Mutating a nanobody against very short patch repair endonuclease

The target was very short patch repair endonuclease from Pseudomonadota: MARIKAKEHVSPERSAQMALVKGKNTKPELRVRRALHAAGFRYRLHDKSLPGHPDIVFRSRKTVIFVHGCFWHRHSDPNCKLARLPKSRLEFWEPKLDANAARDRRNKALLEEAGWKVITIWECQTTPSTIQSTIANTKKQLEYITSNNDASKTPSV

The starting binder was a nanobody of 123 residues: QLQLVESGGGLVQPGGSLRLSCEASGFTVSDYHMGWYRQAPGKQRELVAFILSDGETIYADSVKGRFTISRDNAKNTVYLQMNSLRPEDTAIYYCAKLLDPFANPFLEDSFYWGKGTPVTVSS

A model of the two together, with the target as the first chain:
Amino acid sequence: MARIKAKEHVSPERSAQMALVKGKNTKPELRVRRALHAAGFRYRLHDKSLPGHPDIVFRSRKTVIFVHGCFWHRHSDPNCKLARLPKSRLEFWEPKLDANAARDRRNKALLEEAGWKVITIWECQTTPSTIQSTIANTKKQLEYITSNNDASKTPSV
Amino acid sequence: QLQLVESGGGLVQPGGSLRLSCEASGFTVSDYHMGWYRQAPGKQRELVAFILSDGETIYADSVKGRFTISRDNAKNTVYLQMNSLRPEDTAIYYCAKLLDPFANPFLEDSFYWGKGTPVTVSS
């Protein structure tokens, strides 16, 4: 007997939990958004029309920001302790994580081919001890892009 | 209020079986990555079995083929069926909920932990 499930009424708490399951509004993402907003930046969120559905979109600057979990997106920085791989079951984990990293590279390339600048912020760069430096660097990148767009011919570096 | 309540531990002879249960409240287990971890005296807590929100399961090599993680969404409960138990399986077994779907499941800070249920495998 096949049953059709009734639609559930979703509470605000359940809706927030469901967003976390889907990888949106994560704790690192919220830290970055709050810091950028406090610095005076205004942006759009989770634009599904763009490759990879970037977390933060600055349309006027043609710039996107991805905020990646270090483990699941395989942060390659040797100093990153959050990307530590499991000691066992590498045959399962490595292909899964490598597929995520390959998808990330593909989406970045598609965005760059369409003229977008792509900034990646890693989970380990959003801790209380690292967030200030991360936002300062991001702010510089956003301000540089704005200046170059006003010049109307700045090549990507 | 978020809770994880483990049960089903105890003393068992080598070769025996136990079924651990983890009843969750305050969240829906199928929305999260859930796991069973264990800690023997003097050792680090280690992964035993993990079930992703989409139902995919992962096992430590030491328990593969002997242990099965499962869940019952109607009861909001995660299970660990442990068969062919060995003395080296002796540990406190913890139910765990991954706090952030992108968090590293091999870091203790990534989880909300249950209180644990002791399992002793001894002749």

The site centered on target Phe71 and Trp72, with Phe92 and Trp93 on a neighboring helix. The nanobody laid its CDR3 loop across the first pair and CDR2 against the second, while His33 in CDR1 also met target Trp72. Numbering is sequential along each chain and follows no antibody scheme. All structures and binding changes were computed, and none was measured.

1. In our computational screen, changing binder Tyr32 to Phe and Phe102 to Tyr was predicted to leave binding about unchanged. Position 32 gave up only a glancing contact with target Val21. The ring at 102 kept target Thr26 but traded Gly23, Gly69, Trp72 and His73 for Pro28 and Glu123, perhaps an even exchange. The starting design remained the current lead.

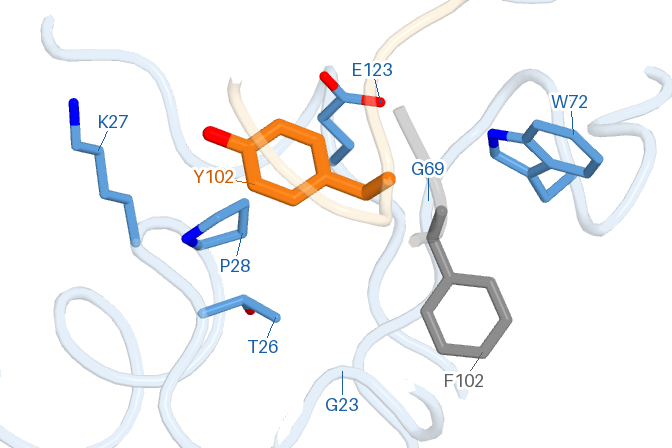
Phe102 to Tyr, with the old side chain gray, the new one orange, and target residues including Thr26, Pro28 and Glu123 blue. These views use one predicted model apiece and draw its polar contacts as dashes; the text counts only contacts that most of the models share.

2. For Ile58 to Met with Pro101 to Glu, the predicted binding verdict was favorable. Met58 lay against target Phe92 and Trp93, as isoleucine had. Glu101 lost target Val21 but kept the backbone hydrogen bond to Trp72 and added a salt bridge to Lys27. The pose shifted, bringing binder Asp100 against target Lys27, and binder Phe102 against target Pro28 and Val67. The charge pairing plausibly helped, though neither mutation was tested alone. Both were carried forward.

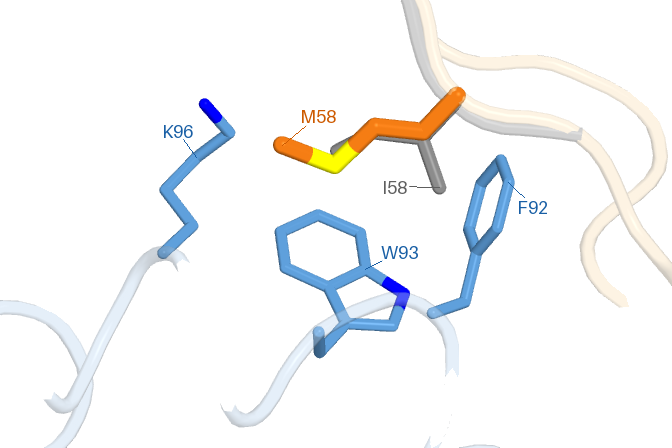
Ile58 to Met beside target Phe92, Trp93 and Lys96, with the old binder laid onto the new pose.

3. Against the current lead, Ala103 to Trp was predicted to bind far more weakly. Alanine had made a backbone hydrogen bond to target Trp72. The mutant could not be placed reliably, so its contacts were unknown, but a backbone so near the target may have left no room for an indole ring.

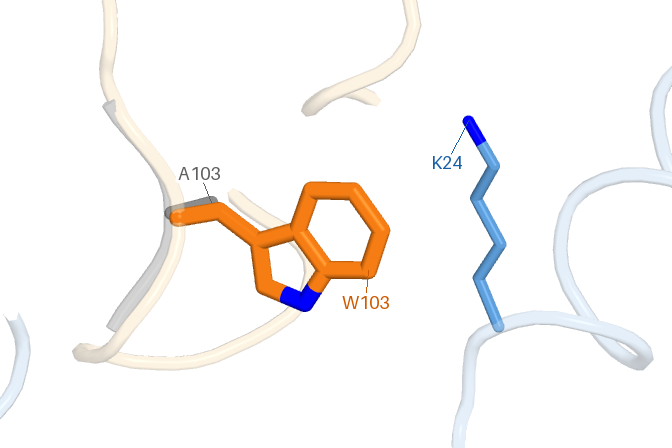
Ala103 to Trp, shown with target Lys24.

4. The mutant combining Leu52 to Ala and Asp109 to Glu was classed as reducing predicted affinity. Leu52 had rested on target Lys96, whereas alanine only grazed Phe92, and position 109 lost its faint contact with target Lys24. Binder Asp54 gained a salt bridge to target Lys96, but binder Phe102 and Pro105 lost some packing, which may have outweighed it.

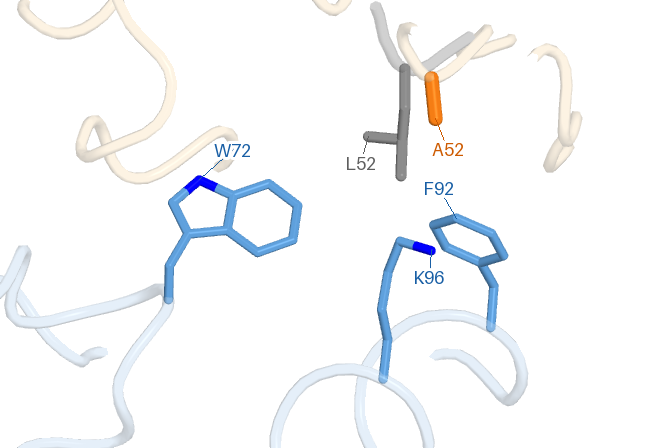
Leu52 to Ala, with target Trp72, Phe92 and Lys96.

5. Modeled here were Met58 to Leu and Glu101 to Tyr, and they appeared to impair binding. Leu58 kept target Phe92 and Trp93 and added Arg89. In a shifted pose, Tyr101 lay against target Lys22, without the salt bridge to Lys27 or its backbone bond to Trp72. Those polar losses seemed the likelier cause.

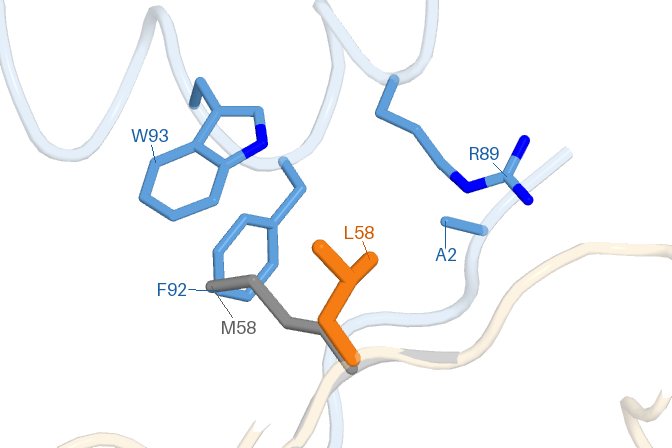
Met58 to Leu near target Arg89, Phe92 and Trp93, with the old binder laid onto the new pose.

6. In the screen, Met58 to Tyr with Asp109 to Tyr was predicted to weaken binding greatly. Tyr58 retained target Phe92 and Trp93 and reached Arg89, while position 109 brushed target Leu20 and Leu82 instead of Lys24. These contacts hardly explained the drop, though binder Asp100, Phe102 and Pro105 each lost some packing.

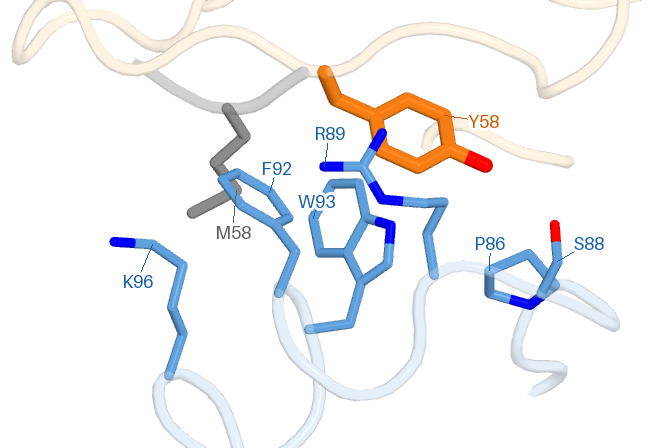
Met58 to Tyr, with target residues including Arg89, Phe92 and Trp93.

7. For His33 to Asn with Asp100 to Ser, the computed verdict was strongly unfavorable. His33 had packed against target Trp72, which asparagine scarcely reached. Ser100 left target Lys27 for a light touch on Lys24, and the pose moved. Either loss could have mattered.

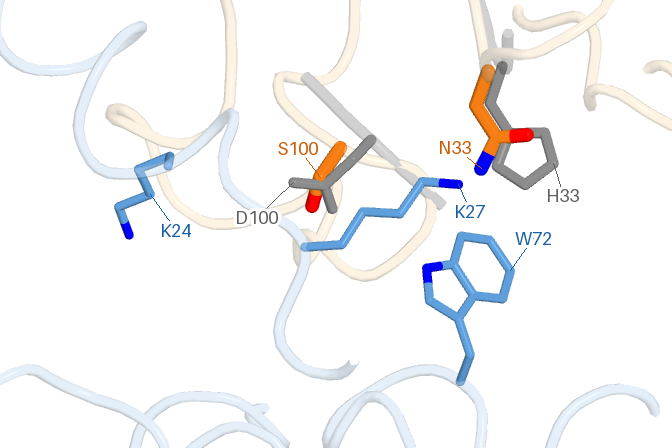
Asp100 to Ser and His33 to Asn, with target Lys24, Lys27 and Trp72.

8. Compared with the current lead, Leu52 to Phe gave stronger predicted binding. Leucine had touched only target Lys96; in an adjusted pose, phenylalanine also reached Trp72, Phe92 and Trp93. Its broad ring probably filled out this aromatic patch and buried more nonpolar surface. Binder Phe106 also gained a backbone hydrogen bond to target Arg84, although binder Phe50 and Pro105 left target Trp93. This mutant became the current lead.

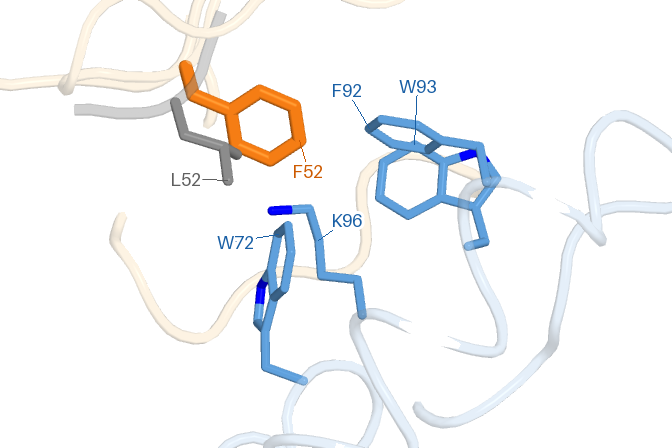
Leu52 to Phe, with target Trp72, Phe92, Trp93 and Lys96.

9. His33 to Tyr with Ala103 to Gly was classified as affinity-reducing in the prediction. Both positions kept their contacts with target Trp72, through ring packing and a backbone bond respectively. The pose shifted, however, and binder Phe106 lost its hydrogen bond to target Arg84, a possible contributor.

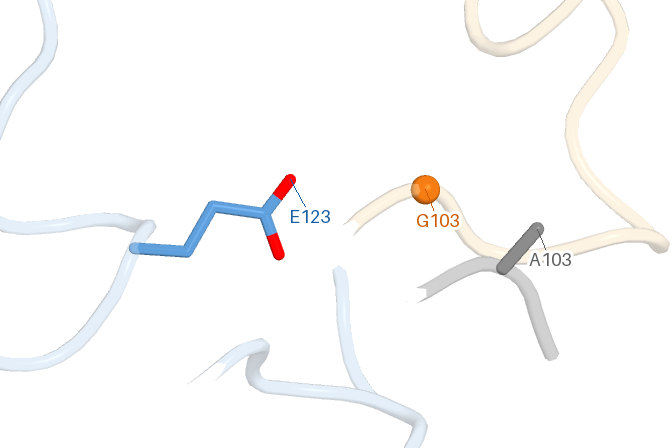
Ala103 to Gly, shown with target Glu123.

10. When Phe102 to Ile and Ala103 to Ile were modeled, they appeared to impair binding severely. Phe102 had nestled against target Lys27 through Glu29 and Val67 through Gly69, while Ala103 bonded to target Trp72. No trustworthy pose emerged for the mutant. Adjacent beta-branched side chains may have distorted this closely fitted stretch of loop.

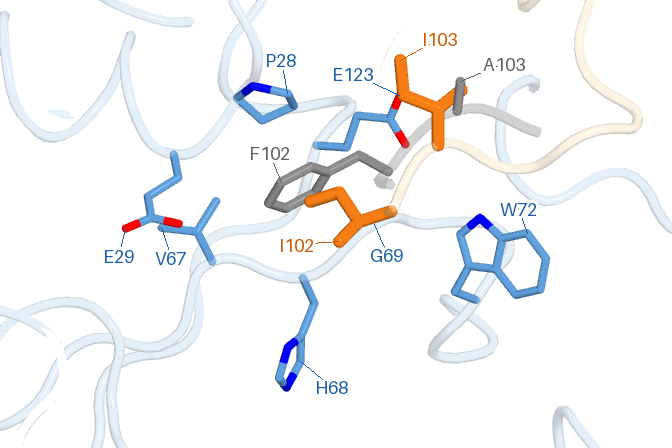
Phe102 to Ile and Ala103 to Ile, laid onto the earlier design's pose, with target residues including Pro28, Val67 and Trp72.

11. Our screen predicted that Ala103 to Gly with Leu107 to Ile would leave binding essentially unchanged. Gly103 preserved the backbone bond to target Trp72, and Ile107 took over leucine's contact with target Leu82. The pose moved and the bond to target Arg84 disappeared again, suggesting that this loss need not be costly. Neither mutation was kept.

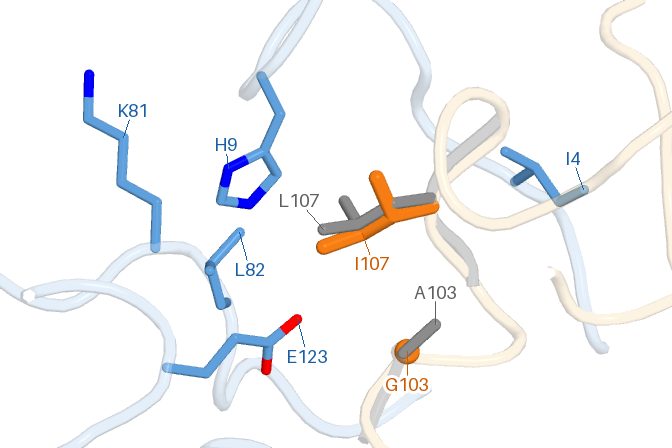
Leu107 to Ile and Ala103 to Gly with target Lys81, Leu82 and Glu123, the old binder laid onto the new pose.

12. For Asp100 to Ser with Leu107 to Phe, the predicted verdict was unfavorable. Ser100 lost target Lys27, and Phe107 left target Leu82, merely skimming Ile4 and Lys5. As the nanobody shifted, its Phe52 and Glu56 came off target Phe92. New packing by binder Leu47 and Phe50 apparently did not compensate.

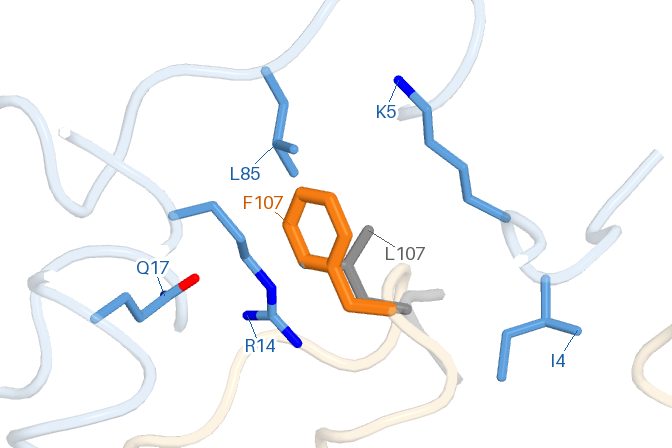
Leu107 to Phe with target residues including Ile4 and Lys5, the old binder laid onto the new pose.

13. Set against the current lead, His33 to Tyr with Ser53 to Thr was roughly equivalent in predicted binding. Despite a change in pose, tyrosine met target Trp72 as histidine had, and neither residue at 53 engaged the target consistently. The current lead stayed.

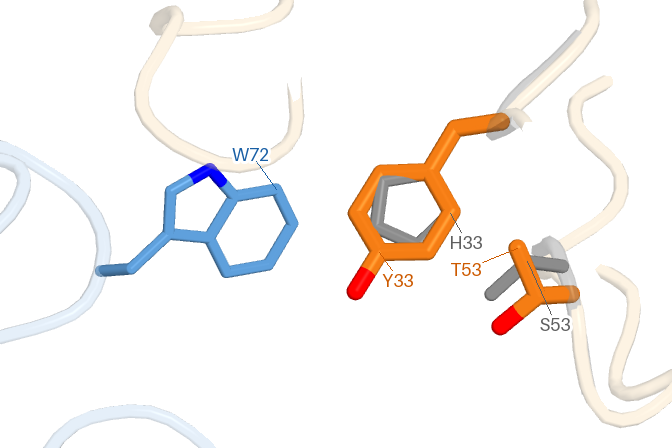
His33 to Tyr and Ser53 to Thr with target Trp72, the old binder laid onto the new pose.

14. His33 to Asn alone was classed as lowering predicted affinity. Packing against target Trp72 again dwindled, and the altered pose separated binder Asp100 from target Lys27. A small amide seemed a poor substitute for histidine's ring.

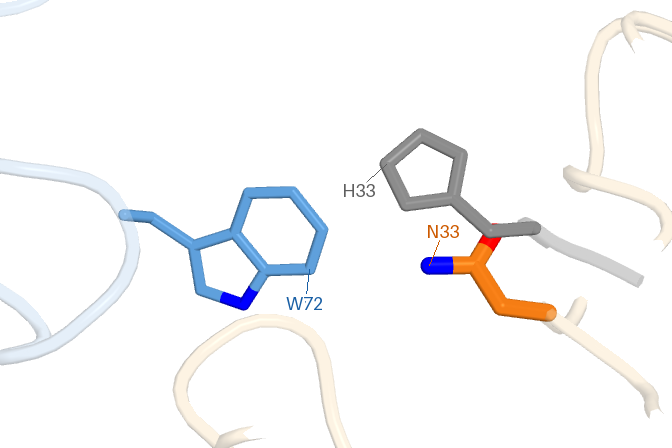
His33 to Asn, shown with target Trp72.

15. Modeled by itself, His33 to Tyr appeared to impair binding. The ring still lay on target Trp72, so that contact did not explain the result, though the pose shifted. Since mutant 13 had been neutral, Thr53 may have offset a cost of the larger ring.

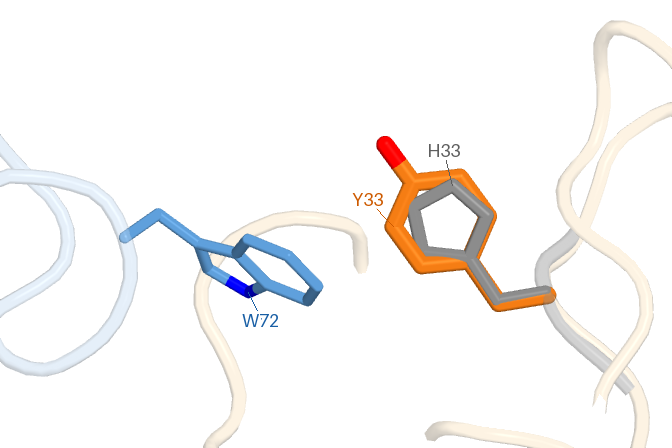
His33 to Tyr beside target Trp72, with the old binder laid onto the new pose.

16. In the screen, Asp100 to Ser alone was predicted to weaken binding sharply. Aspartate had lain against target Lys27, whereas serine found no lasting partner. The nanobody moved, making new contacts through its Gln1 and Leu99, but its Phe102 lost target Glu29 and Val67. A negative charge near the lysine may have helped position CDR3, consistent with the decline in every mutant carrying Ser100.

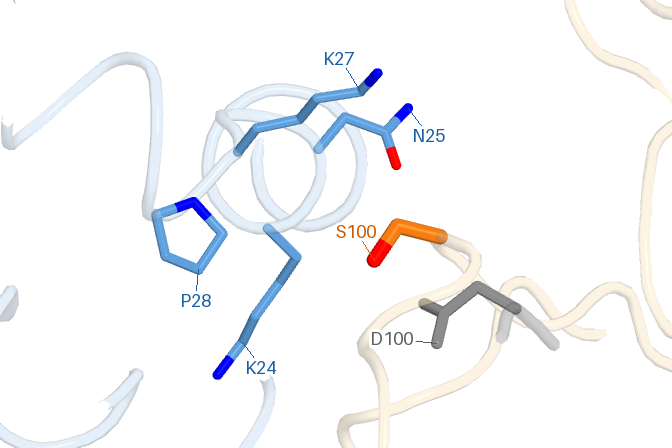
Asp100 to Ser, with target Lys24, Asn25, Lys27 and Pro28.

17. For Ala103 to Gly with Phe111 to Leu, the computed binding verdict was strongly favorable. Gly103 kept the backbone bond to target Trp72, position 111 had no stable target contact before or after, and binder Phe50 regained target Trp93. So small a change did not readily explain the gain. Gly103 had brought no improvement with other partners, which pointed to Leu111 or the combination, perhaps acting on loop shape. This mutant became the current lead.

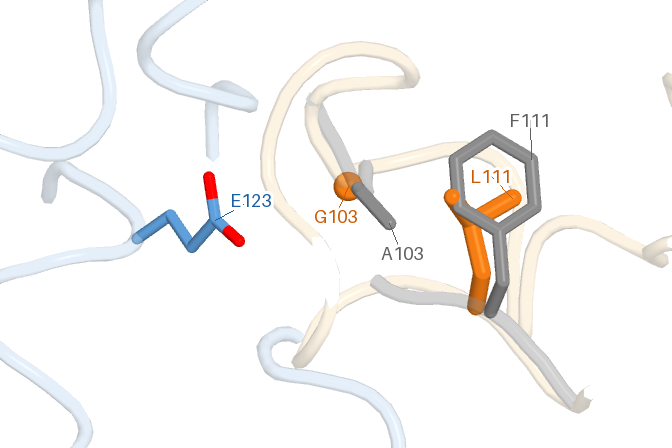
Ala103 to Gly and Phe111 to Leu, shown with target Glu123.

18. Relative to the current lead, Phe102 to Val with Pro105 to Met was predicted to bind far more weakly. Valine kept target Pro28 and Gly69 and added Thr26, but lost Lys27, Glu29, Val67 and His68. Met105 exchanged target Phe71 for Trp93, and the shifted pose took binder His33 off target Trp72. Losing the large ring, proline's rigidity, or both could have loosened the fit.

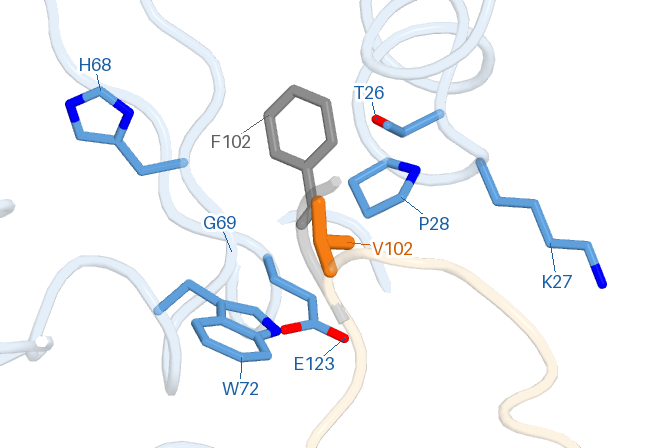
Phe102 to Val, with target residues including Thr26, Pro28, His68 and Gly69.

The best design was mutant 17, predicted to bind far better than the start. It carried Leu52 to Phe, Ile58 to Met, Pro101 to Glu, Ala103 to Gly and Phe111 to Leu.

Its sequence was: QLQLVESGGGLVQPGGSLRLSCEASGFTVSDYHMGWYRQAPGKQRELVAFIFSDGETMYADSVKGRFTISRDNAKNTVYLQMNSLRPEDTAIYYCAKLLDEFGNPFLEDSLYWGKGTPVTVSS

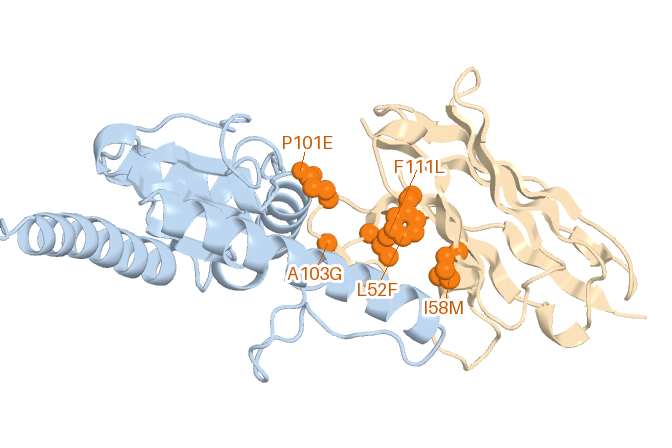
The whole final complex, with the target pale blue, the binder pale orange, and side chains that differ from the start as orange spheres.

The predictions favored a binder that covered the target's aromatic patch of Phe71, Trp72, Phe92 and Trp93 with rings and nonpolar side chains. On the binder, single mutations supported phenylalanine at 52 and histidine at 33, while Phe50, Met58, Pro105 and Phe106 added to the packing. Acidic residues suited the basic rim: binder Asp100 and Glu101 met target Lys27, and binder Glu56 and Asp61 paired with target Lys96 and Arg89.

Within CDR3, the predictions favored an aromatic ring at 102 and a small residue at 103, whose backbone bonded to target Trp72, with Gly103 faring best alongside Leu111. They argued against serine at 100, bulk at 103, and asparagine or tyrosine alone at 33. Paired mutations also cautioned, less directly, against shrinking 52 or 102, placing tyrosine at 58 or 101, and replacing Pro105.